The target is a bacterial CENP-V/GFA domain-containing protein.

Target sequence: MQIDGGCHCGRITYQAQIDPDRVSICHCTDCQTLTGSPFRVTVICAAEDVRLTAGSPRRYTKLGDNGRPRHQHFCSDCGTPLFSSGEGGGDWGIRWGSIRQRDRLSPRRQIWCGSAVGWLDQITGLPGRPGD

Starting binder sequence, the first baseline: GSEEKKKKEMRKYLKEAAEVVRKEFKDEELANQLEEVADNIEKKSWEEILKVLKDVMYYYGKSAKLIDLTERIGKLEGYDSDETMEVISSSPQ

The two are predicted to dock like this:
């Protein structure tokens, strides 16, 4: 599946070739903090299948508990998170929210479910108005 | 805990994964590979364990039980959620 995406301000854009079966949820508390949301939705793809078409993201690096670095790539102008990556030519994670075709990409699996927010399954029962 | 406790838990989880692969998915060859790794855990590098886990996730990565077992094994090696996500979403070898 061919996709394109970018940050909210439009300074960074990219194209990618993805498998729509590789969409996953992570409920870990780091993911909650990094997204500002109850969970992170990521599309995993090979690094060589992602191409920047404009701009360059800023990189935030955190060492994991095992000493291995993880990189978070984001727009320094508007804060939009775009990718996650590790060291050495592995897979990249594309942040679902940055993908233009995201309405065609539904999660297929989830991890770290033990830290999922306790109100997650209440969302469909909350009061809401269409079209506001 | 100790390296020995880690290897004992990895053996347990790998044998549980072999049972799921054999009984739910009828894949004797991959189940035997998992058991071989488990039975020889003291001689296996993480890279060897990781290779068989990636094979399991490539073929049977929609199994909630195999996802959970893979997550548990990764945690014993200090894998975070990003590293675990890459294993669970493995590409073909």

Every structure and every effect on binding described here is computed from models, and none has been tested in the laboratory.

Trial 1 makes one change, W46L. Trp46 sits on the binder's helix 3 and has no steady contact with the target. With respect to the target, is the W46L variant predicted to be an improvement on the baseline?

Prediction: No, a step backward. The model no longer settles on a reliable placement for the binder, so no new contacts can be read. Since Trp46 does not work at the interface, the loss may come from within the binder, where leucine is smaller and lacks the aromatic ring. That is an inference. The baseline keeps Trp46.

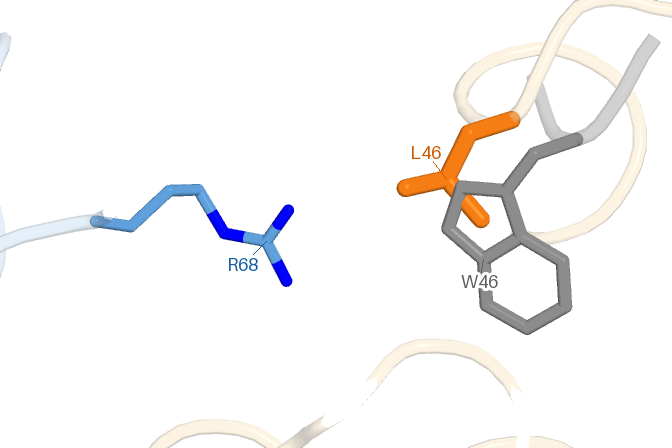
Close-up of W46L with the target's Arg68 drawn; the old side chain is gray, the new one orange and the target's residues blue. The close-ups each come from a single predicted structure, whose polar contacts are dashed; the description keeps to bonds found in a majority of the models.

Trial 2 makes two changes, D82Q and S91E. Asp82, on the binder's helix 5, forms salt bridges with the target's Arg40 and Arg70, packs against Arg70 and hydrogen-bonds to Gln72. Ser91, in the loop after that helix, only grazes the target's Arg22. How would you rate D82Q with S91E as a modification to the binder's predicted binding?

Prediction: Harmful, most likely, and by a large margin. The modelled complex loses its dependable pose. A likely reason is that glutamine carries no charge, so it cannot replace the salt bridges of Asp82, but the pair was tried together and the blame cannot be divided. The baseline stays as it was.

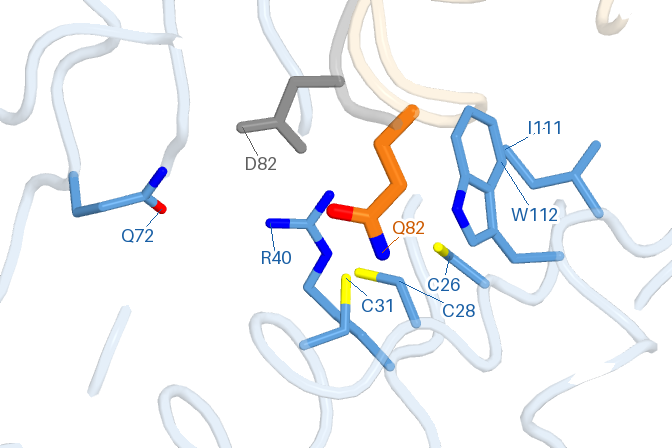
Close-up of D82Q, laid onto the earlier design's pose, with the target's Cys26, Cys28, Cys31, Arg40, Gln72, Ile111 and Trp112 drawn.

Trial 3 changes two glutamates to tyrosine, E71Y and E86Y. The side chain of Glu71, on the binder's helix 4, hydrogen-bonds to the backbone of the target's Trp112 and packs against that residue. Glu86, on helix 5, makes a salt bridge with the target's Arg70 and lies against Asp91. Which word suits the variant's predicted binding, stronger or weaker?

Prediction: Weaker, and far so. No trustworthy placement emerges. Tyrosine is bulky and uncharged, so it probably cannot stand in for Glu86 beside Arg70; how much E71Y adds to the damage is unknown. Both glutamates stay in the baseline.

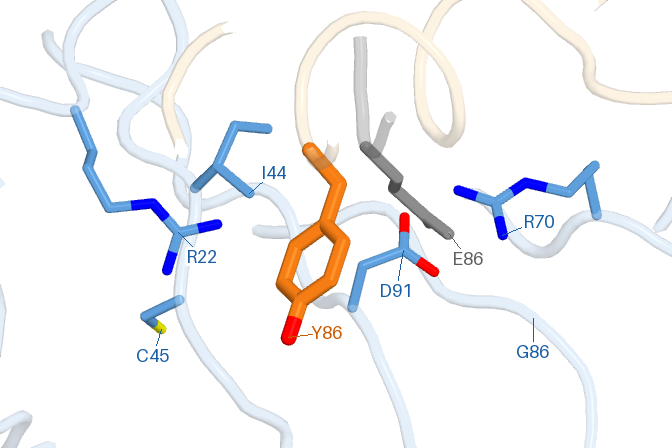
Close-up of E86Y with the target's Arg22, Ile44, Cys45, Arg70, Gly86 and Asp91 drawn.

Trial 4 changes two neighbors, D80S and S81Q. Asp80, in the binder's loop before helix 5, lies at the edge of contact with the target's Arg70 and Trp112. Ser81, at the start of that helix, packs against Cys28 and Trp112. Is this variant predicted to improve on the baseline?

Prediction: No, a large step backward. The model cannot place the binder with any certainty. D80S removes a negative charge near an arginine, and S81Q puts a longer side chain where a small one fits; either could plausibly hurt, and the trial does not separate them. Neither change is kept.

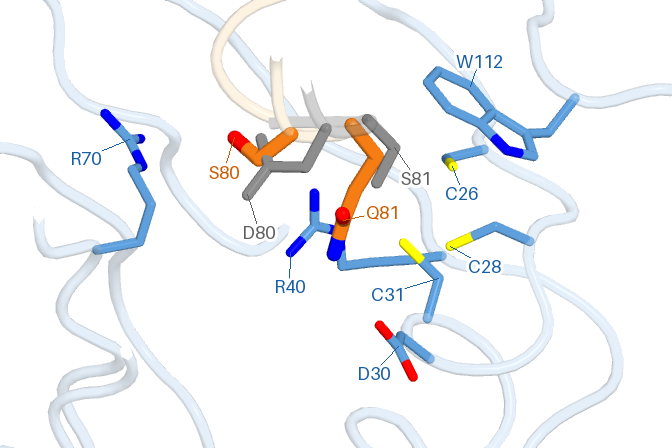
Close-up of S81Q and D80S with the target's Cys26, Cys28, Asp30, Cys31, Arg40, Arg70 and Trp112 drawn.

Trial 5 makes one change, S89N. Ser89, near the end of the binder's helix 5, hydrogen-bonds through its backbone to the target's Arg22, hydrogen-bonds to Ser24 and packs against Ile44. How would you rate S89N for its predicted effect on binding?

Prediction: Beneficial, most likely. In the model, Asn89 keeps the hydrogen bond to Ser24, adds one to Arg109, and packs against Arg22 and Ile44. Elsewhere, the backbone of the binder's Gly61 gains a hydrogen bond to Arg109. The probable reason is that asparagine's longer polar side chain reaches more of the target than serine's. S89N is carried forward into the new baseline.

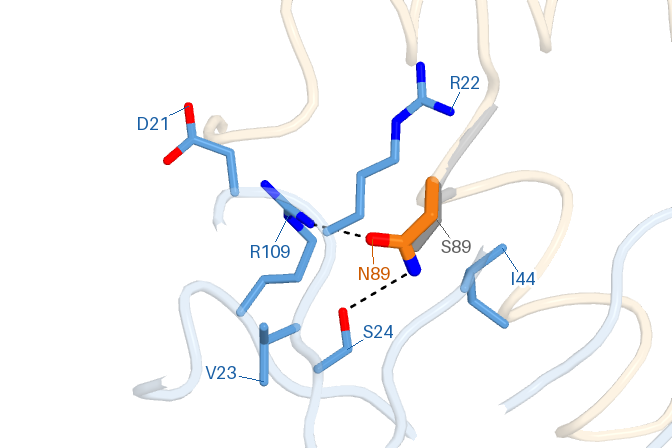
Close-up of S89N with the target's Asp21, Arg22, Val23, Ser24, Ile44 and Arg109 drawn.

Trial 6 makes one change, T84V. Thr84, on the binder's helix 5, packs against the target's Ile111 and Trp112. Pick the word for the variant's predicted binding: stronger or weaker?

Prediction: Weaker. Val84 still packs against the same two residues, but the binder's Asp82 loses its hydrogen bond to Gln72. Valine is close to threonine in size and lacks the hydroxyl, so lost polarity may matter, though the direct contacts explain little. Thr84 stays.

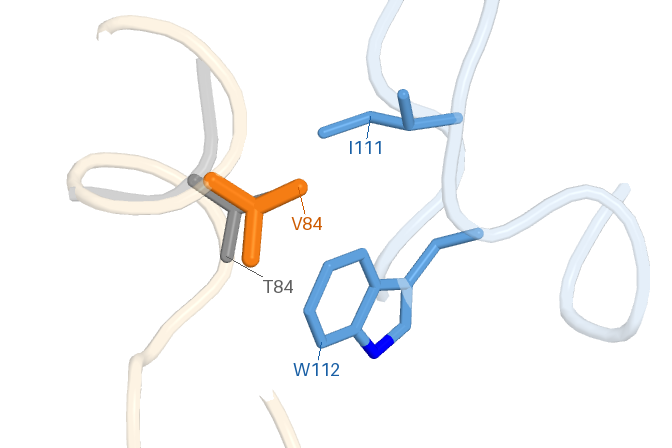
Close-up of T84V with the target's Ile111 and Trp112 drawn.

Trial 7 pairs W46L with S91P. As before, Trp46 has no steady contact with the target, and Ser91 barely reaches Arg22. Does the model expect this pair to improve on the baseline?

Prediction: No, it expects a large step backward. The binder again has no reliable position. W46L also did poorly alone, in trial 1, so it may account for much of this result, but S91P has not yet been seen by itself. The baseline keeps both original residues.

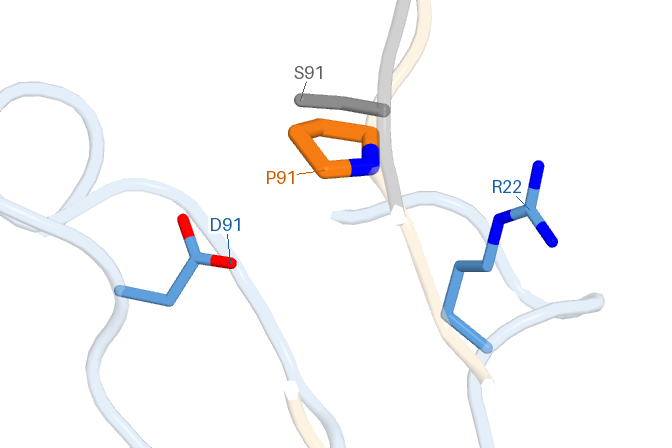
Close-up of S91P with the target's Arg22 and Asp91 drawn.

Trial 8 makes two changes, Y79I and E86D. Tyr79, in the binder's loop before helix 5, lightly touches the target's Asn66, Arg68 and Trp112. Glu86 makes its salt bridge with Arg70 and packs against Asp91. Rate the pair as a modification to the binder's predicted binding.

Prediction: Harmful, most likely, and severely. Ile79 keeps only a faint touch on Asn66, while Asp86 holds the salt bridge to Arg70 but loses its packing against Asp91. Both new side chains are smaller than the old ones, which probably explains the thinner contact. The pair cannot be split, and neither change is adopted.

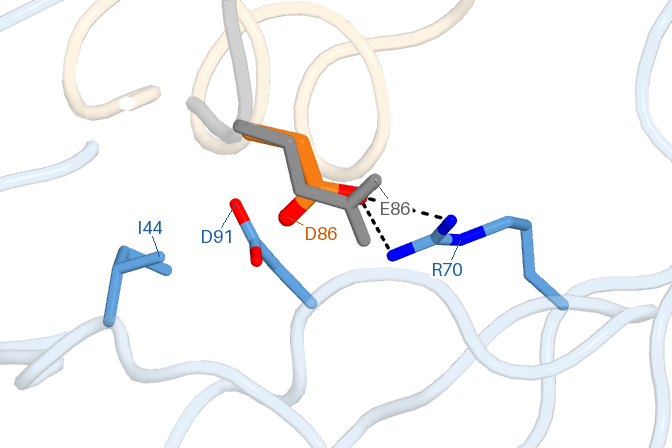
Close-up of E86D with the target's Ile44, Arg70 and Asp91 drawn.

Trial 9 introduces two aspartates, K62D and M85D. Lys62, in a binder loop, lightly touches the target's Arg109. Met85, on helix 5, packs against Ser24, Cys26, Ile44 and Ile111. Is the predicted binding of this variant stronger or weaker?

Prediction: Stronger. Asp62 now forms a salt bridge with Arg109. Asp85 gives up the contacts with Cys26 and Ile111 but still packs against Ile44, and it gains a hydrogen bond to Ser24 and a salt bridge with Arg40. The likely reason is charge: each aspartate meets an arginine. The two changes came together, so their shares are unknown. Both are carried forward.

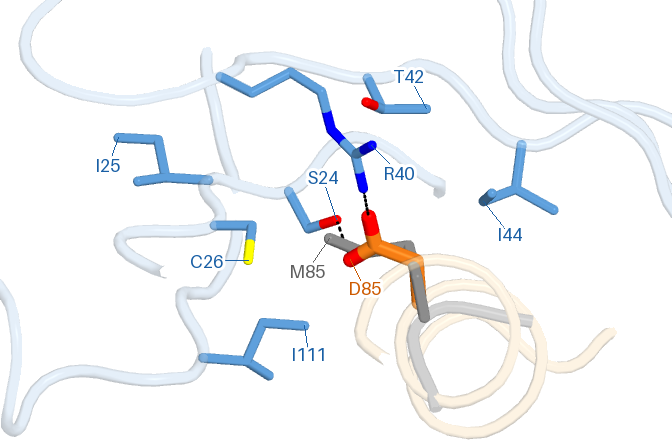
Close-up of M85D with the target's Ser24, Ile25, Cys26, Arg40, Thr42, Ile44 and Ile111 drawn.

Trial 10 makes one change, E77D. Glu77, at the end of the binder's helix 4, has only a marginal contact with the target's Asn66. Is E77D predicted to be an improvement on the baseline?

Prediction: No, a large step backward. The model loses confidence in where the binder sits. Aspartate has the same charge and is only slightly shorter, and so weak a contact does not explain so large a drop. Glu77 remains.

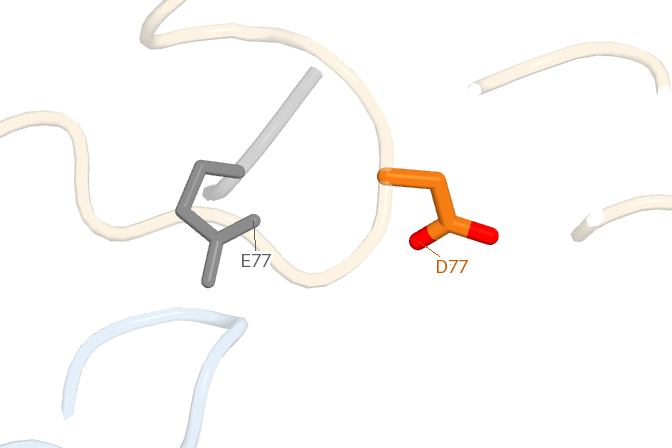
Close-up of E77D, laid onto the earlier design's pose, with no target residue close enough to be drawn.

Trial 11 makes two changes away from the interface, K5R on the binder's helix 1 and L50E on its helix 3. Neither original residue has a steady contact with the target. How would you rate the pair for predicted binding?

Prediction: Harmful, most likely, by a wide margin. The binder's placement becomes unreliable. K5R preserves the positive charge, whereas L50E swaps an oily side chain for a charged one, which may upset the binder's own packing. That is a guess, because target contacts offer no explanation. Neither change is kept.

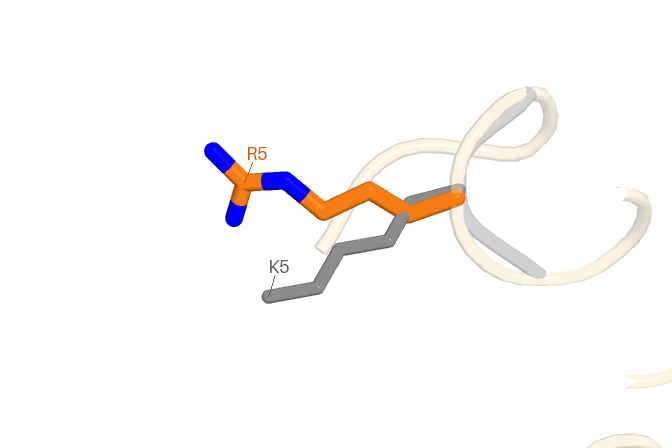
Close-up of K5R, laid onto the earlier design's pose, with no target residue close enough to be drawn.

Trial 12 makes four changes, K75V, S81R, E83A and E86Q. On the binder's helix 4, Lys75 packs against the target's Trp112. On helix 5, Ser81 packs against Cys26 and Trp112; Glu83 bridges to Arg68 and packs against Arg70; and Glu86 bridges to Arg70, packs against Ile44 and Asp91, and has a like charge close by in Asp91. Stronger or weaker predicted binding?

Prediction: Weaker, by a large amount. No dependable pose is found. Two negative charges vanish and a positive one appears near a surface rich in arginine, a plausible cause, although no single change can be blamed. The baseline is unchanged.

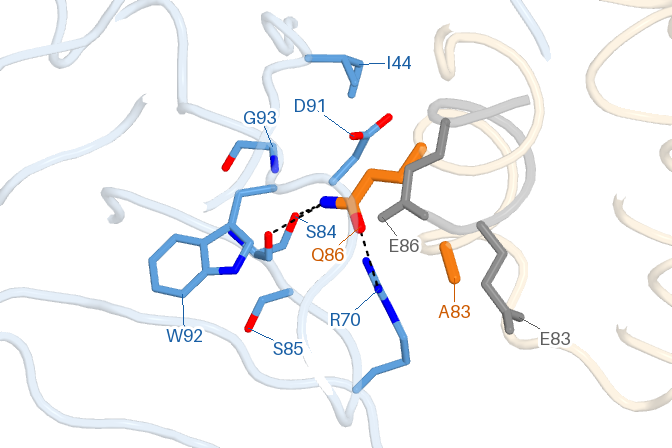
Close-up of E86Q and E83A with the target's Ile44, Arg70, Ser84, Ser85, Asp91, Trp92 and Gly93 drawn.

Trial 13 tests S91P by itself. Ser91 still only brushes the target's Arg22. Is the S91P variant predicted to improve on the baseline?

Prediction: No, roughly equal. Pro91 packs against Arg22 more fully than serine does, yet the estimate hardly moves. This edge position perhaps contributes little. The baseline keeps Ser91.

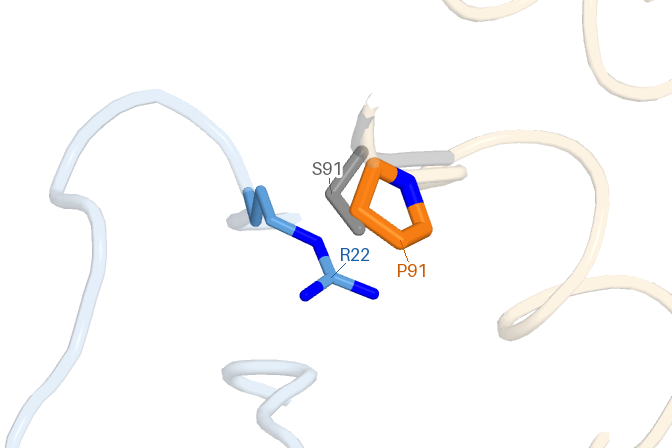
Close-up of S91P with the target's Arg22 drawn.

Trial 14 makes four changes, E71Q, E77L, S81N and D82F. Glu71 hydrogen-bonds to the backbone of the target's Trp112 and packs against it; Glu77 barely meets Asn66; Ser81 packs against Cys26 and Trp112. Asp82 bridges to Arg40, Arg70 and Arg95, packs against Arg70 and hydrogen-bonds to Gln72. Rate the set for its predicted effect on binding.

Prediction: Harmful, most likely, and strongly so. The model gives no credible placement. Phenylalanine cannot offer the charge that Asp82 presents to three arginines, which probably matters, but the other changes may contribute too. All four are dropped.

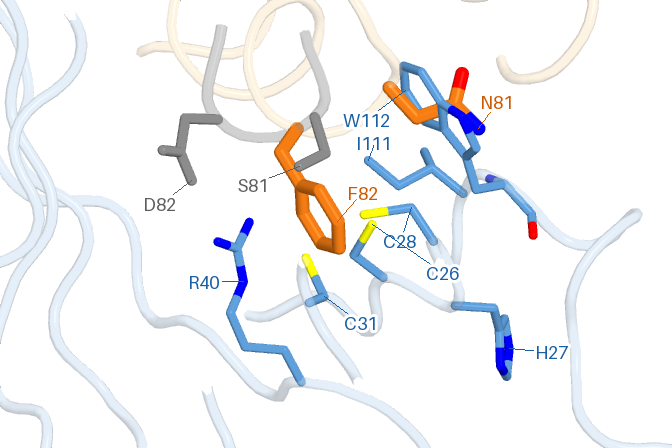
Close-up of D82F and S81N, laid onto the earlier design's pose, with the target's Cys26, His27, Cys28, Cys31, Arg40, Ile111 and Trp112 drawn.

Trial 15 makes four changes, M10I, F25H, Y79M and S90A. Met10 and Phe25, on the binder's helix 1, have no steady contact with the target. Tyr79 lightly touches Asn66, Arg68 and Trp112, and Ser90, in the final loop, just reaches Arg22. Which word fits the predicted binding, stronger or weaker?

Prediction: Stronger. Yet the listed contacts stay the same: Met79 and Ala90 touch what their predecessors touched, and Ile10 and His25 remain clear of the target. The contacts therefore do not explain the gain, and no one change can claim it. All four are carried forward into the new baseline.

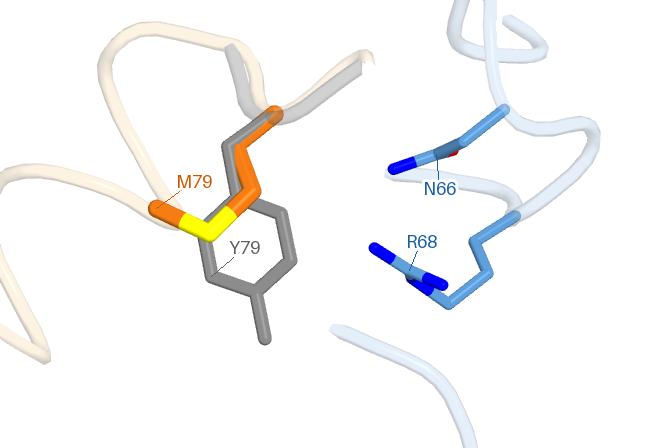
Close-up of Y79M with the target's Asn66 and Arg68 drawn.

Trial 16 makes four changes, E71M, E83G, I88L and S91M. Glu71 holds the backbone of the target's Trp112 and packs against it. Glu83 hydrogen-bonds to Asn66, bridges to Arg68 and packs against Arg70. Ile88 packs against Arg109 and Ile111, and Ser91 skims Arg22. Does the model favor this variant over the baseline?

Prediction: No, it is a large step backward. The pose is no longer dependable. E71M and E83G remove two charged side chains that make polar contacts, a likely part of the trouble, though the four cannot be told apart. None is adopted.

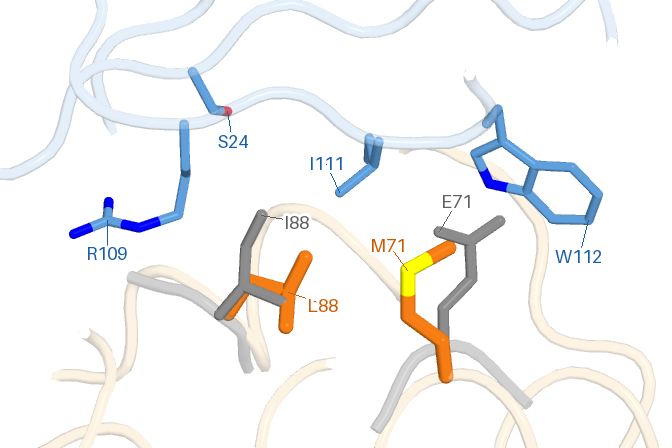
Close-up of I88L and E71M with the target's Ser24, Arg109, Ile111 and Trp112 drawn.

Trial 17 makes one change, N89H. Asn89 hydrogen-bonds through its backbone to the target's Arg22, packs against Arg22 and Ile44, and hydrogen-bonds to Ser24 and Arg109. How would you rate N89H for predicted binding?

Prediction: Harmful, most likely. His89 keeps the links to Arg22, Ile44 and Arg109 and adds packing against Arg109, but the hydrogen bond to Ser24 disappears, as does the salt bridge between the binder's Asp85 and Arg40. Histidine's bulkier ring may fit less well here. Asn89 stays.

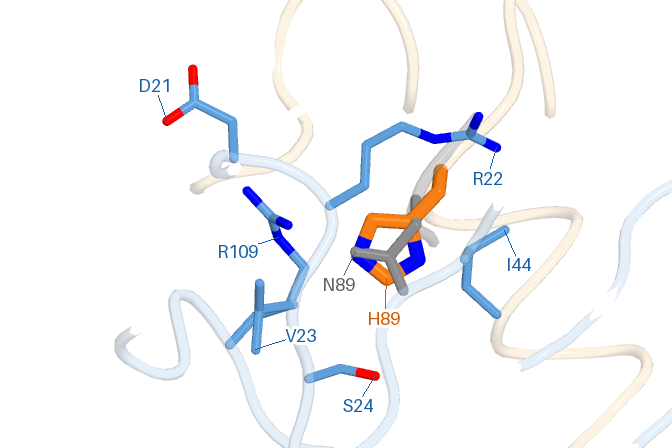
Close-up of N89H with the target's Asp21, Arg22, Val23, Ser24, Ile44 and Arg109 drawn.

The overall best is the design from trial 15, which carries S89N, K62D, M85D, M10I, F25H, Y79M and S90A. It is predicted to bind far better than the starting design.

Final binder sequence: GSEEKKKKEIRKYLKEAAEVVRKEHKDEELANQLEEVADNIEKKSWEEILKVLKDVMYYYGDSAKLIDLTERIGKLEGMDSDETDEVINASPQ

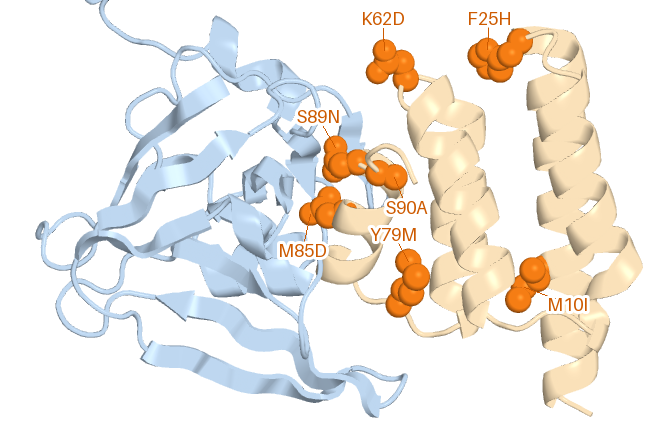
The whole final complex, with the target pale blue, the binder pale orange and the side chains that differ from the start shown as orange spheres.

What does this target want from a binder? Above all, the predictions favor negative charge facing its arginines. Helix 5 carries most of the modelled interface: Asp82 meets Arg40, Arg70 and Arg95, Glu83 meets Arg68, Asp85 meets Arg40, and Glu86 meets Arg70. Asp62 adds a bridge to Arg109. Every variant that altered position 82, 83 or 86 fared far worse, but always alongside other changes, so the case for each acid is strong rather than proven.

Around Trp112, the predictions favor Glu71, whose side chain holds that residue's backbone, and a small serine at position 81. Again, replacements there failed only in company. At position 84, threonine is favored over valine, and at position 89, asparagine over both serine and histidine; those comparisons come from single changes.

Distance from the target is no license to change a residue: W46L, alone, is predicted to hurt, and so is E77D at a barely touching position. S91P, by contrast, makes little difference. Position 79 stays open, since isoleucine appeared in a losing pair and methionine in a winning group. What the predictions advise avoiding is neutralizing the acids that face arginines, enlarging Ser81, and assuming that a residue without contacts is free to vary.